Scientist: The target is the nucleotide exchange factor GrpE: MIKRVSIVRHKLISRFNQGVRSQEWGFSTAKPYPVDVIAKALRALLDYLENNPNPSPEFIERLPRSVSAVNRKFLSVLGKRQLIPIELESQEPDFNLCRVVDREERTDVPDQTITKIVRRGFRWGEKIIRPKEVITAKPVV

The starting minibinder is: EEEEEEEEEEEEELIEQLKEVVETVGDKMEEAFDKVMEAIKSGASNSEIVAAAKDYIKVVLDAIEKDHDILQ

Predicted complex (target, then binder):
Amino acid sequence: MIKRVSIVRHKLISRFNQGVRSQEWGFSTAKPYPVDVIAKALRALLDYLENNPNPSPEFIERLPRSVSAVNRKFLSVLGKRQLIPIELESQEPDFNLCRVVDREERTDVPDQTITKIVRRGFRWGEKIIRPKEVITAKPVV
Amino acid sequence: EEEEEEEEEEEEELIEQLKEVVETVGDKMEEAFDKVMEAIKSGASNSEIVAAAKDYIKVVLDAIEKDHDILQ
Repeated sequence: MIKRVSIVRHKLISRFNQGVRSQEWGFSTAKPYPVDVIAKALRALLDYLENNPNPSPEFIERLPRSVSAVNRKFLSVLGKRQLIPIELESQEPDFNLCRVVDREERTDVPDQTITKIVRRGFRWGEKIIRPKEVITAKPVV
Repeated sequence: EEEEEEEEEEEEELIEQLKEVVETVGDKMEEAFDKVMEAIKSGASNSEIVAAAKDYIKVVLDAIEKDHDILQ
């Protein structure tokens, strides 16, 4: 029983980690994972901000770019582990990938056009972990 | 038989962990990210922008801690 549980966890974890190693670095088991690099940098940044409550205007100007880079890197880490945001190729919902959570009256787009993303969807490989939650247009009565 | 049942239980556990990751990254991080961008866009004070940035950093660090096994 314990051996079988360990084998299954090992298979799942091994498949998960394999994508990271094959895509980023050749091989070095001593290298930190990307999420640890992100965490270390963020702890340093947090410490800086706690000790510097009035950072320079140049620092403030760079924040949008820095925060966006952290977001993109974190999503990239998830993607290497096959956890990927669901992206739609059109403005019409694919009901295999989307859940319509509300409808709103619109006159500028066709009926059933996606007008808002309420919540991102995610898939793990081919499995839907959570559908994309959207609002679609309905005609004005 | 018994091995298949245990594999299904382990896969279900992994899927539940992935749902938590989705909530921390897909929801909490996005909300905190948007608050940073809104503060900057609206011309909030530097102290308000710094506070939003610190909150975003804490949300990301919390996500890394909670989802450590999945993210490594």

Colleague: All structures and binding effects discussed here are predicted, not measured.

Scientist: What does I64L do in the binder's second helix?

Colleague: Predicted affinity is about the same, so the starting design stays. Leucine lies against target V35, A39 and F74 just as isoleucine does, suggesting that this hydrophobic patch accepts either shape.

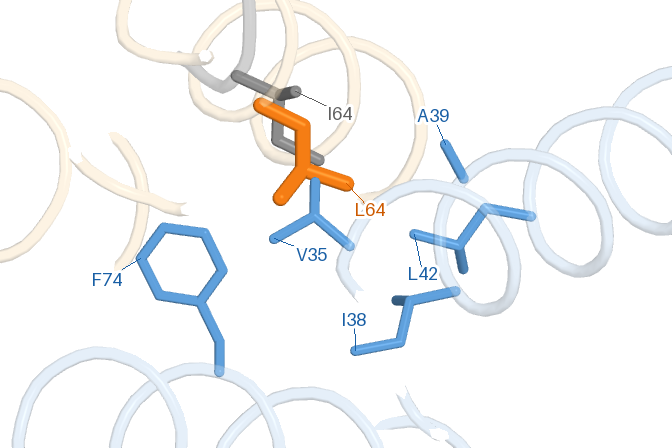
I64L with target V35, I38, A39, L42 and F74, showing the old side chain in gray, the new in orange and target residues in blue. Each close-up shows one of several predicted models, with close polar atoms joined by dashes; the text counts only contacts that most of the models share.

Scientist: And E6A+E30Q+V60I?

Colleague: The calculation has no real preference, and none is kept. In the first helix, position 6 has no steady contact either way, while Q30 replaces a salt bridge to target R120 with a hydrogen bond. In the second, the larger I60 keeps target L42 and reaches F74, without evident benefit.

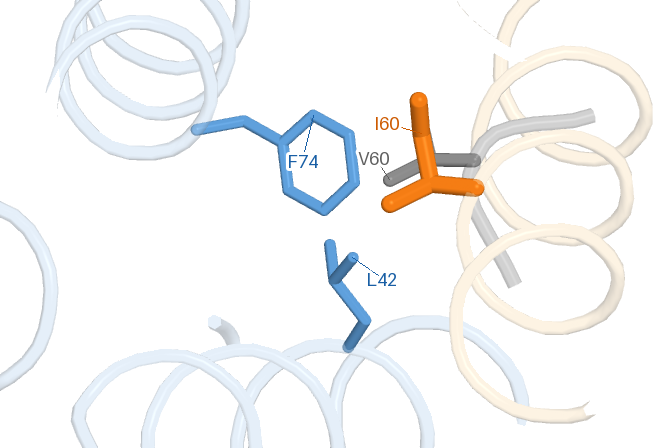
V60I with target L42 and F74.

Scientist: How does M37R+I40V+L71A fare?

Colleague: It is predicted to bind worse and is dropped. In the first helix, R37 loses methionine's packing against target P64 and V67, though V40 still meets P64. Near the binder's end, A71 touches target Y33 but gives up V35, F74 and a backbone hydrogen bond to R81. Lost hydrophobic cover at either site could be responsible.

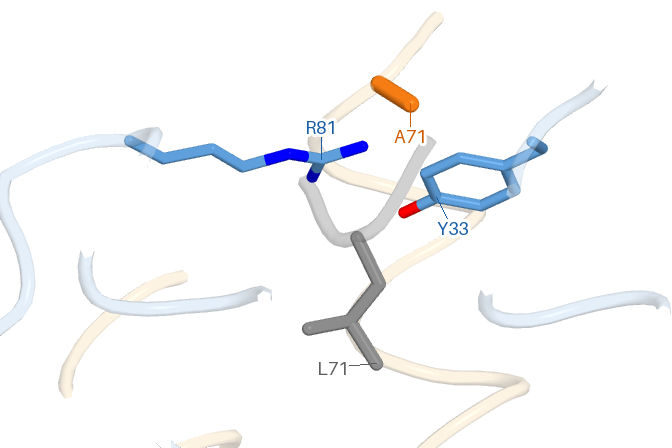
L71A with target Y33 and R81, the old binder overlaid on the new pose.

Scientist: What about A53S, in the second helix?

Colleague: Expected binding is essentially unchanged, so alanine stays. Both side chains rest on target L63, and serine is probably small enough to fit despite its hydroxyl.

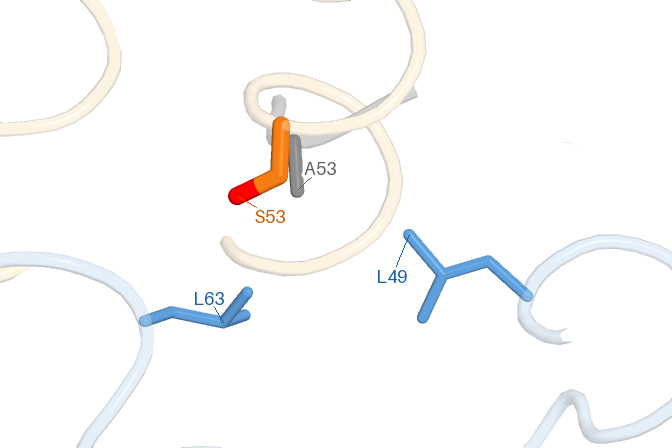
A53S with target L49 and L63.

Scientist: What comes of L18R+K58S+E65D?

Colleague: Predicted affinity holds level, and the set is not adopted. R18, in the first helix, keeps target W124 and trades I129 for L83, plausibly using its long aliphatic stem. In the second, S58 only grazes target L46, where lysine packs, while D65 gains a salt bridge to target R43. These effects may cancel.

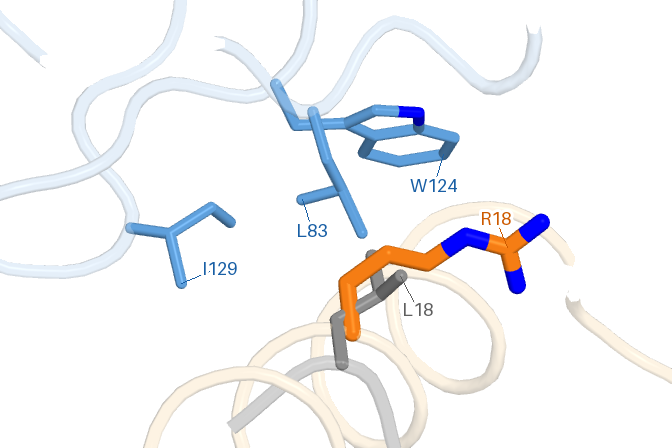
L18R with target L83, W124 and I129.

Scientist: And E10R+D27N+I57L?

Colleague: It is predicted to bind about as well as the start, which stays. Position 10 makes no steady contact either way. Neutral N27 exchanges salt bridges to target R119 and R130 for a hydrogen bond to R119, and L57 keeps target L45 and L46 but loses L42. The lost interactions seem dispensable here.

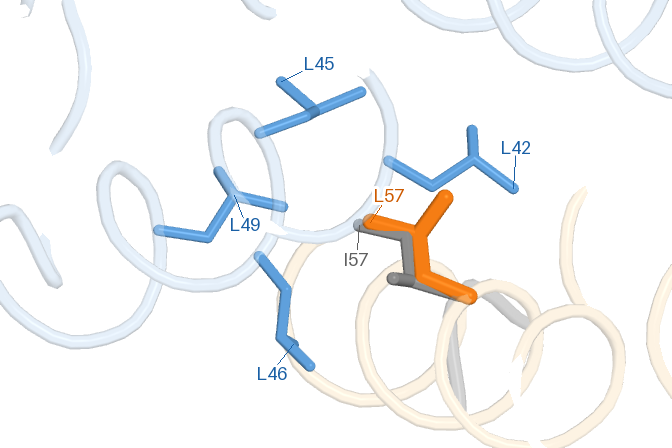
I57L with target L42, L45, L46 and L49.

Scientist: How about M29Q+K58Q+I70V?

Colleague: The calculation disfavors it, so it is discarded. Q29, in the first helix, retains target F74 and adds a hydrogen bond to N71. Q58 largely leaves target L46, while V70 preserves the backbone bond to target R81. A polar amide beside an aromatic ring may be costly to bury, but its effect is not isolated.

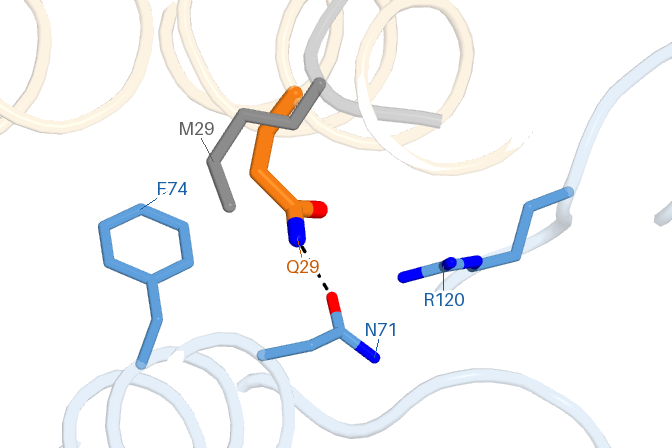
M29Q with target N71, F74 and R120.

Scientist: What does E10Y+V22M+L71W give?

Colleague: It is expected to be a weaker binder and is set aside. Y10 finds no steady partner, and M22 keeps valine's contacts with target L83, F122 and R130. W71 adds target V77 but loses the backbone bond to R81. Binder L18, V21 and V25 also lose some packing, so the extra bulk may shift the first helix.

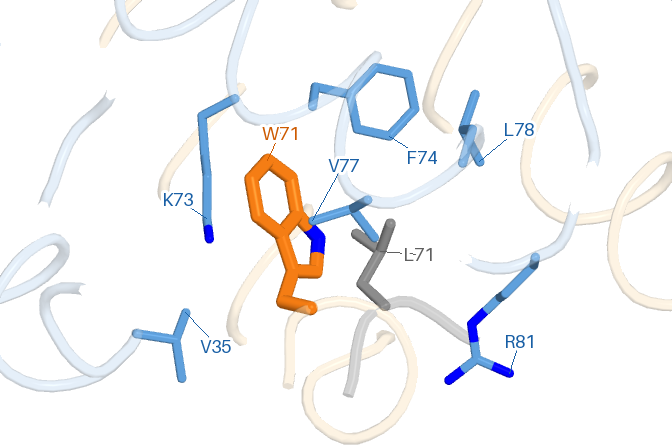
L71W with target V35, K73, F74, V77, L78 and R81.

Scientist: And E11S+F33D+Y56F?

Colleague: Computed affinity hardly moves, so the start remains. S11 loses a marginal touch on target W124. D33 keeps target V67, leaves S68 and hydrogen-bonds to N71. F56, lacking a hydroxyl, loses its own bond to target N71 but still covers V67 and V70. The aspartate may compensate.

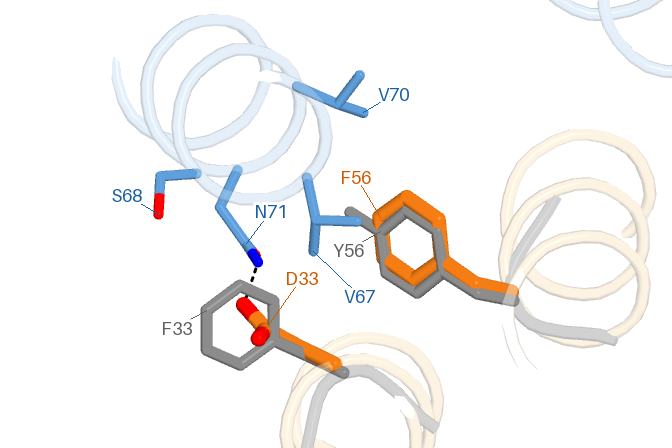
F33D+Y56F with target V67, S68, V70 and N71.

Scientist: What about D67Y, late in the second helix?

Colleague: Predicted affinity is higher, making this the best design so far. Neither residue contacts the target steadily in this model, so direct contacts do not explain the gain. Elsewhere, binder V22 picks up target I129, and binder N46 meets target I60.

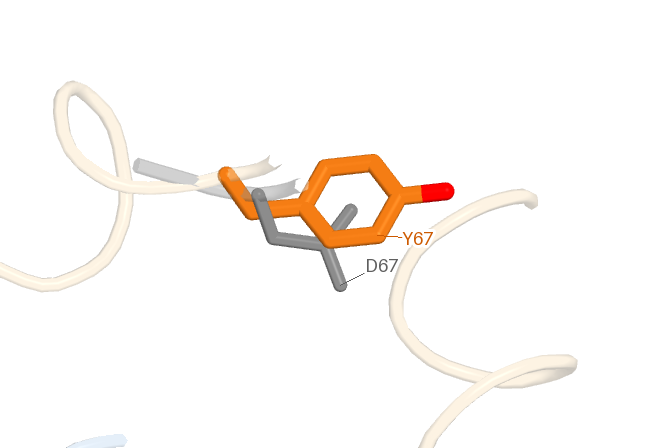
D67Y, with no target residue close enough to draw.

Scientist: With Y67 carried forward, what does I57A do?

Colleague: It is predicted to bind about equally well and is not kept. Alanine retains target L42 but no longer reaches L45 or L46, so these leucines apparently do not need a large partner here.

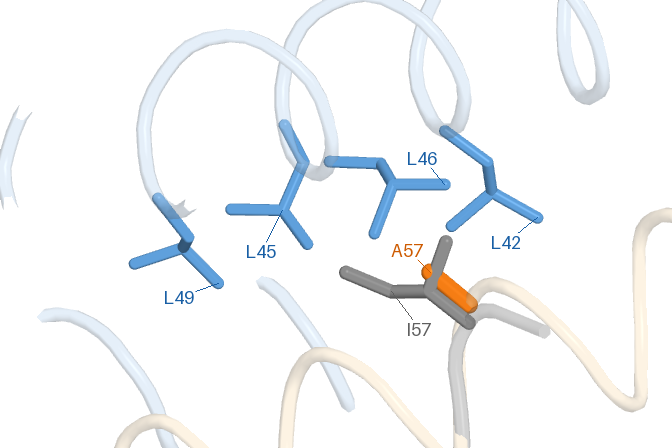
I57A with target L42, L45, L46 and L49.

Scientist: How does E11W+M37N+Q72F compare?

Colleague: The combination is predicted to destabilize the complex and is dropped. W11 adds target R9 and L12 to W124, and terminal F72 moves from target Y33 to V35 and R81. However, N37 loses target P64 and V67, as arginine does. That recurrence suggests M37 matters, though it is never changed alone.

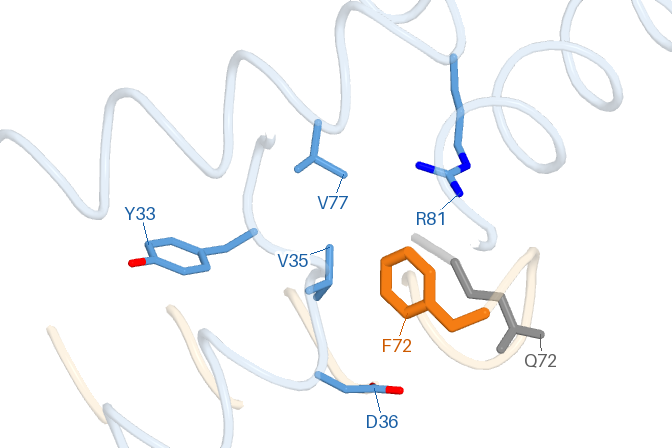
Q72F with target Y33, V35, D36, V77 and R81.

Scientist: And E1N+E11Y+I57A?

Colleague: This set is favored by the calculation and becomes the best design so far. Position 1 has no steady contact before or after, Y11 lies against target W124 as glutamate does, and A57 keeps target L42 and L46 without L45. Since I57A alone is neutral, better aromatic packing by Y11 is a plausible but unproven cause.

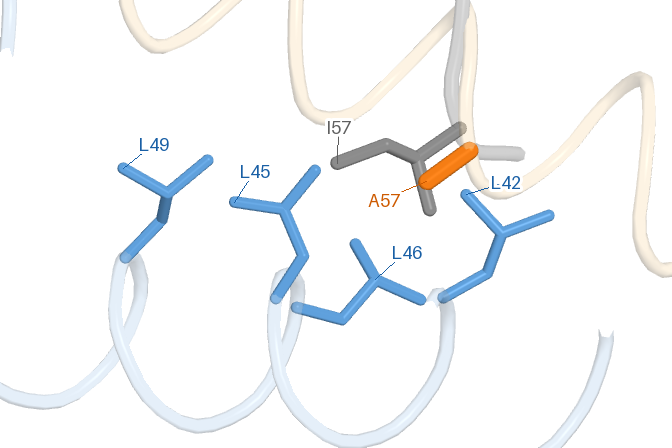
I57A with target L42, L45, L46 and L49.

Scientist: On that design, what does Y56F+H68Y+L71F do?

Colleague: It is expected to be a stronger binder, and all three substitutions carry forward. F56 still packs against target V67, V70 and N71, without the hydrogen bond. Y68 preserves histidine's hydrogen bond to target D36 and adds packing on V35. F71 leaves target V35, F74, V77 and L78 for I13 and R81. The binder's end may sit better, but no single substitution can be credited.

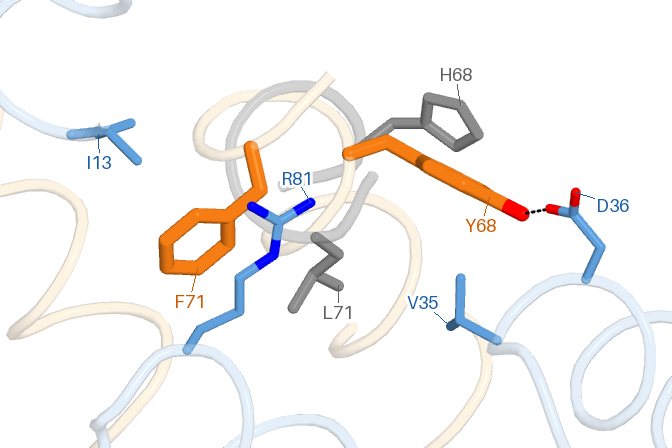
H68Y+L71F with target I13, V35, D36 and R81, the old binder overlaid on the new pose.

Scientist: What about L14Y+L18I+M29E, all in the first helix?

Colleague: Predicted affinity is far lower, so none is kept. Y14 holds target W124 but loses L12 and I13, while I18 keeps target W124 and I129 and adds L83. E29 gains a salt bridge to target R120 and loses L75, yet stays against F74. Burying that charge, losing packing at position 14, or both could explain the drop.

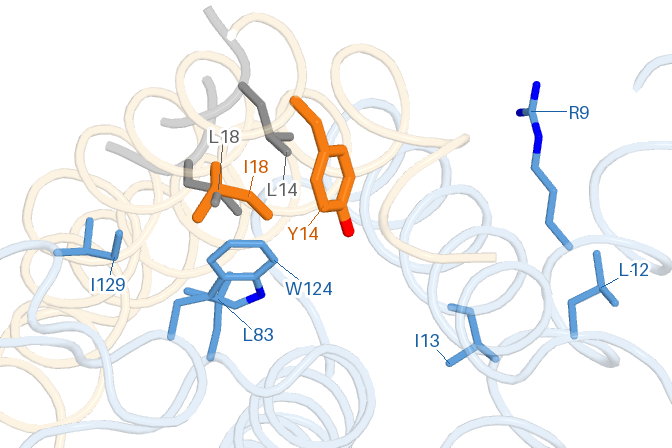
L14Y+L18I with target R9, L12, I13, L83, W124 and I129.

Scientist: And E6Y, near the binder's beginning?

Colleague: The calculation rates it about the same, so glutamate stays. Tyrosine gives up a salt bridge to target R4, present in the best design so far, and finds no steady partner. That bridge may add little, or new packing by binder A57 and Y67 may offset its loss.

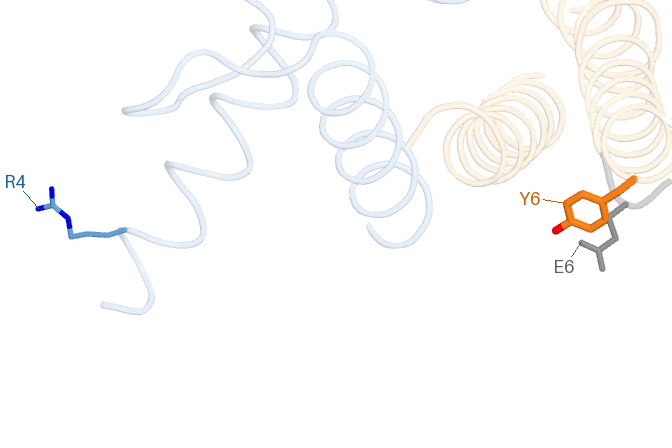
E6Y with target R4.

Scientist: How does E10G+Y11L+F56M fare?

Colleague: It is predicted to bind worse and is not adopted. G10 loses the packing glutamate now makes on target V5 and V8, and glycine can also loosen a helix. L11 leaves target L12 and only brushes W124. M56 keeps target V67 but loses V70 and N71. Any of these could contribute.

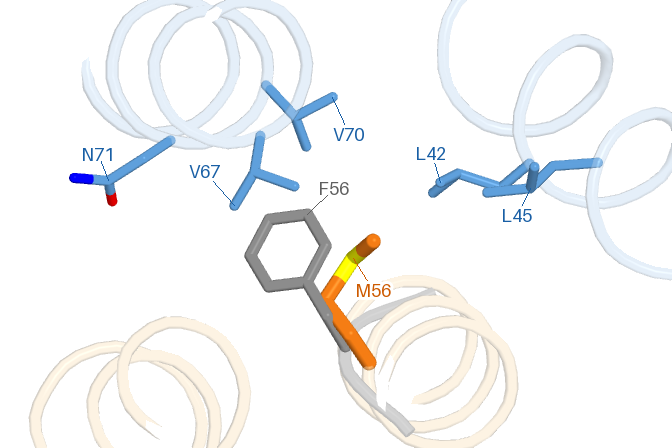
F56M with target L42, L45, V67, V70 and N71.

Scientist: Which design is best overall?

Colleague: The one carrying E1N+E11Y+Y56F+I57A+D67Y+H68Y+L71F. It is predicted to bind far better than the start, with a confidently modelled interface: NEEEEEEEEEYEELIEQLKEVVETVGDKMEEAFDKVMEAIKSGASNSEIVAAAKDFAKVVLDAIEKYYDIFQ

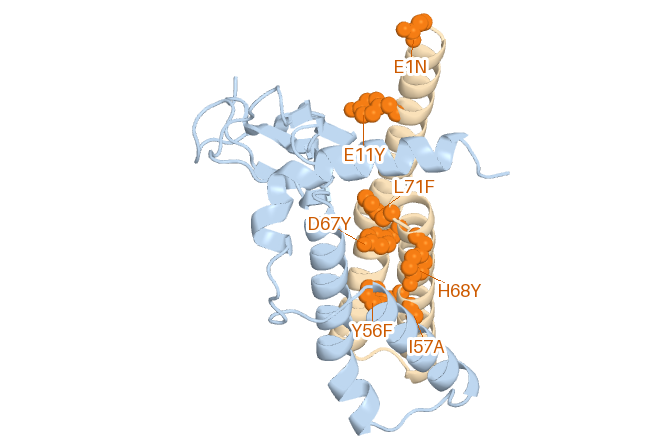
The final complex, with the target pale blue, the binder pale orange and side chains that differ from the start as orange spheres.

Scientist: What does this target want from a binder?

Colleague: The predictions favor broad hydrophobic packing from both helices. In the first, binder L14, L18, V22 and V25 cover a surface including target L12, L83, F122, W124 and I129. Binder M29 meets target F74 and L75, and binder M37 meets target P64 and V67. In the second, binder V60, L61 and I64 cover target A39, L42 and F74.

Aromatic side chains feature in every predicted gain. Only tyrosine at binder 67 is favored on its own, and in the final model it packs against target V35, V77 and L78 and hydrogen-bonds to R81. Binder Y11, F56, Y68 and F71 are favored within combinations. Binder 53 and 57 can be small, and the salt bridges from 6, 27 and 30 appear negotiable.

The calculations argue against polar or charged replacements for binder M29 and M37, alanine or tryptophan at 71, tyrosine at 14, and reduced packing at 10, 11 and 56, although each warning rests on substitutions made together.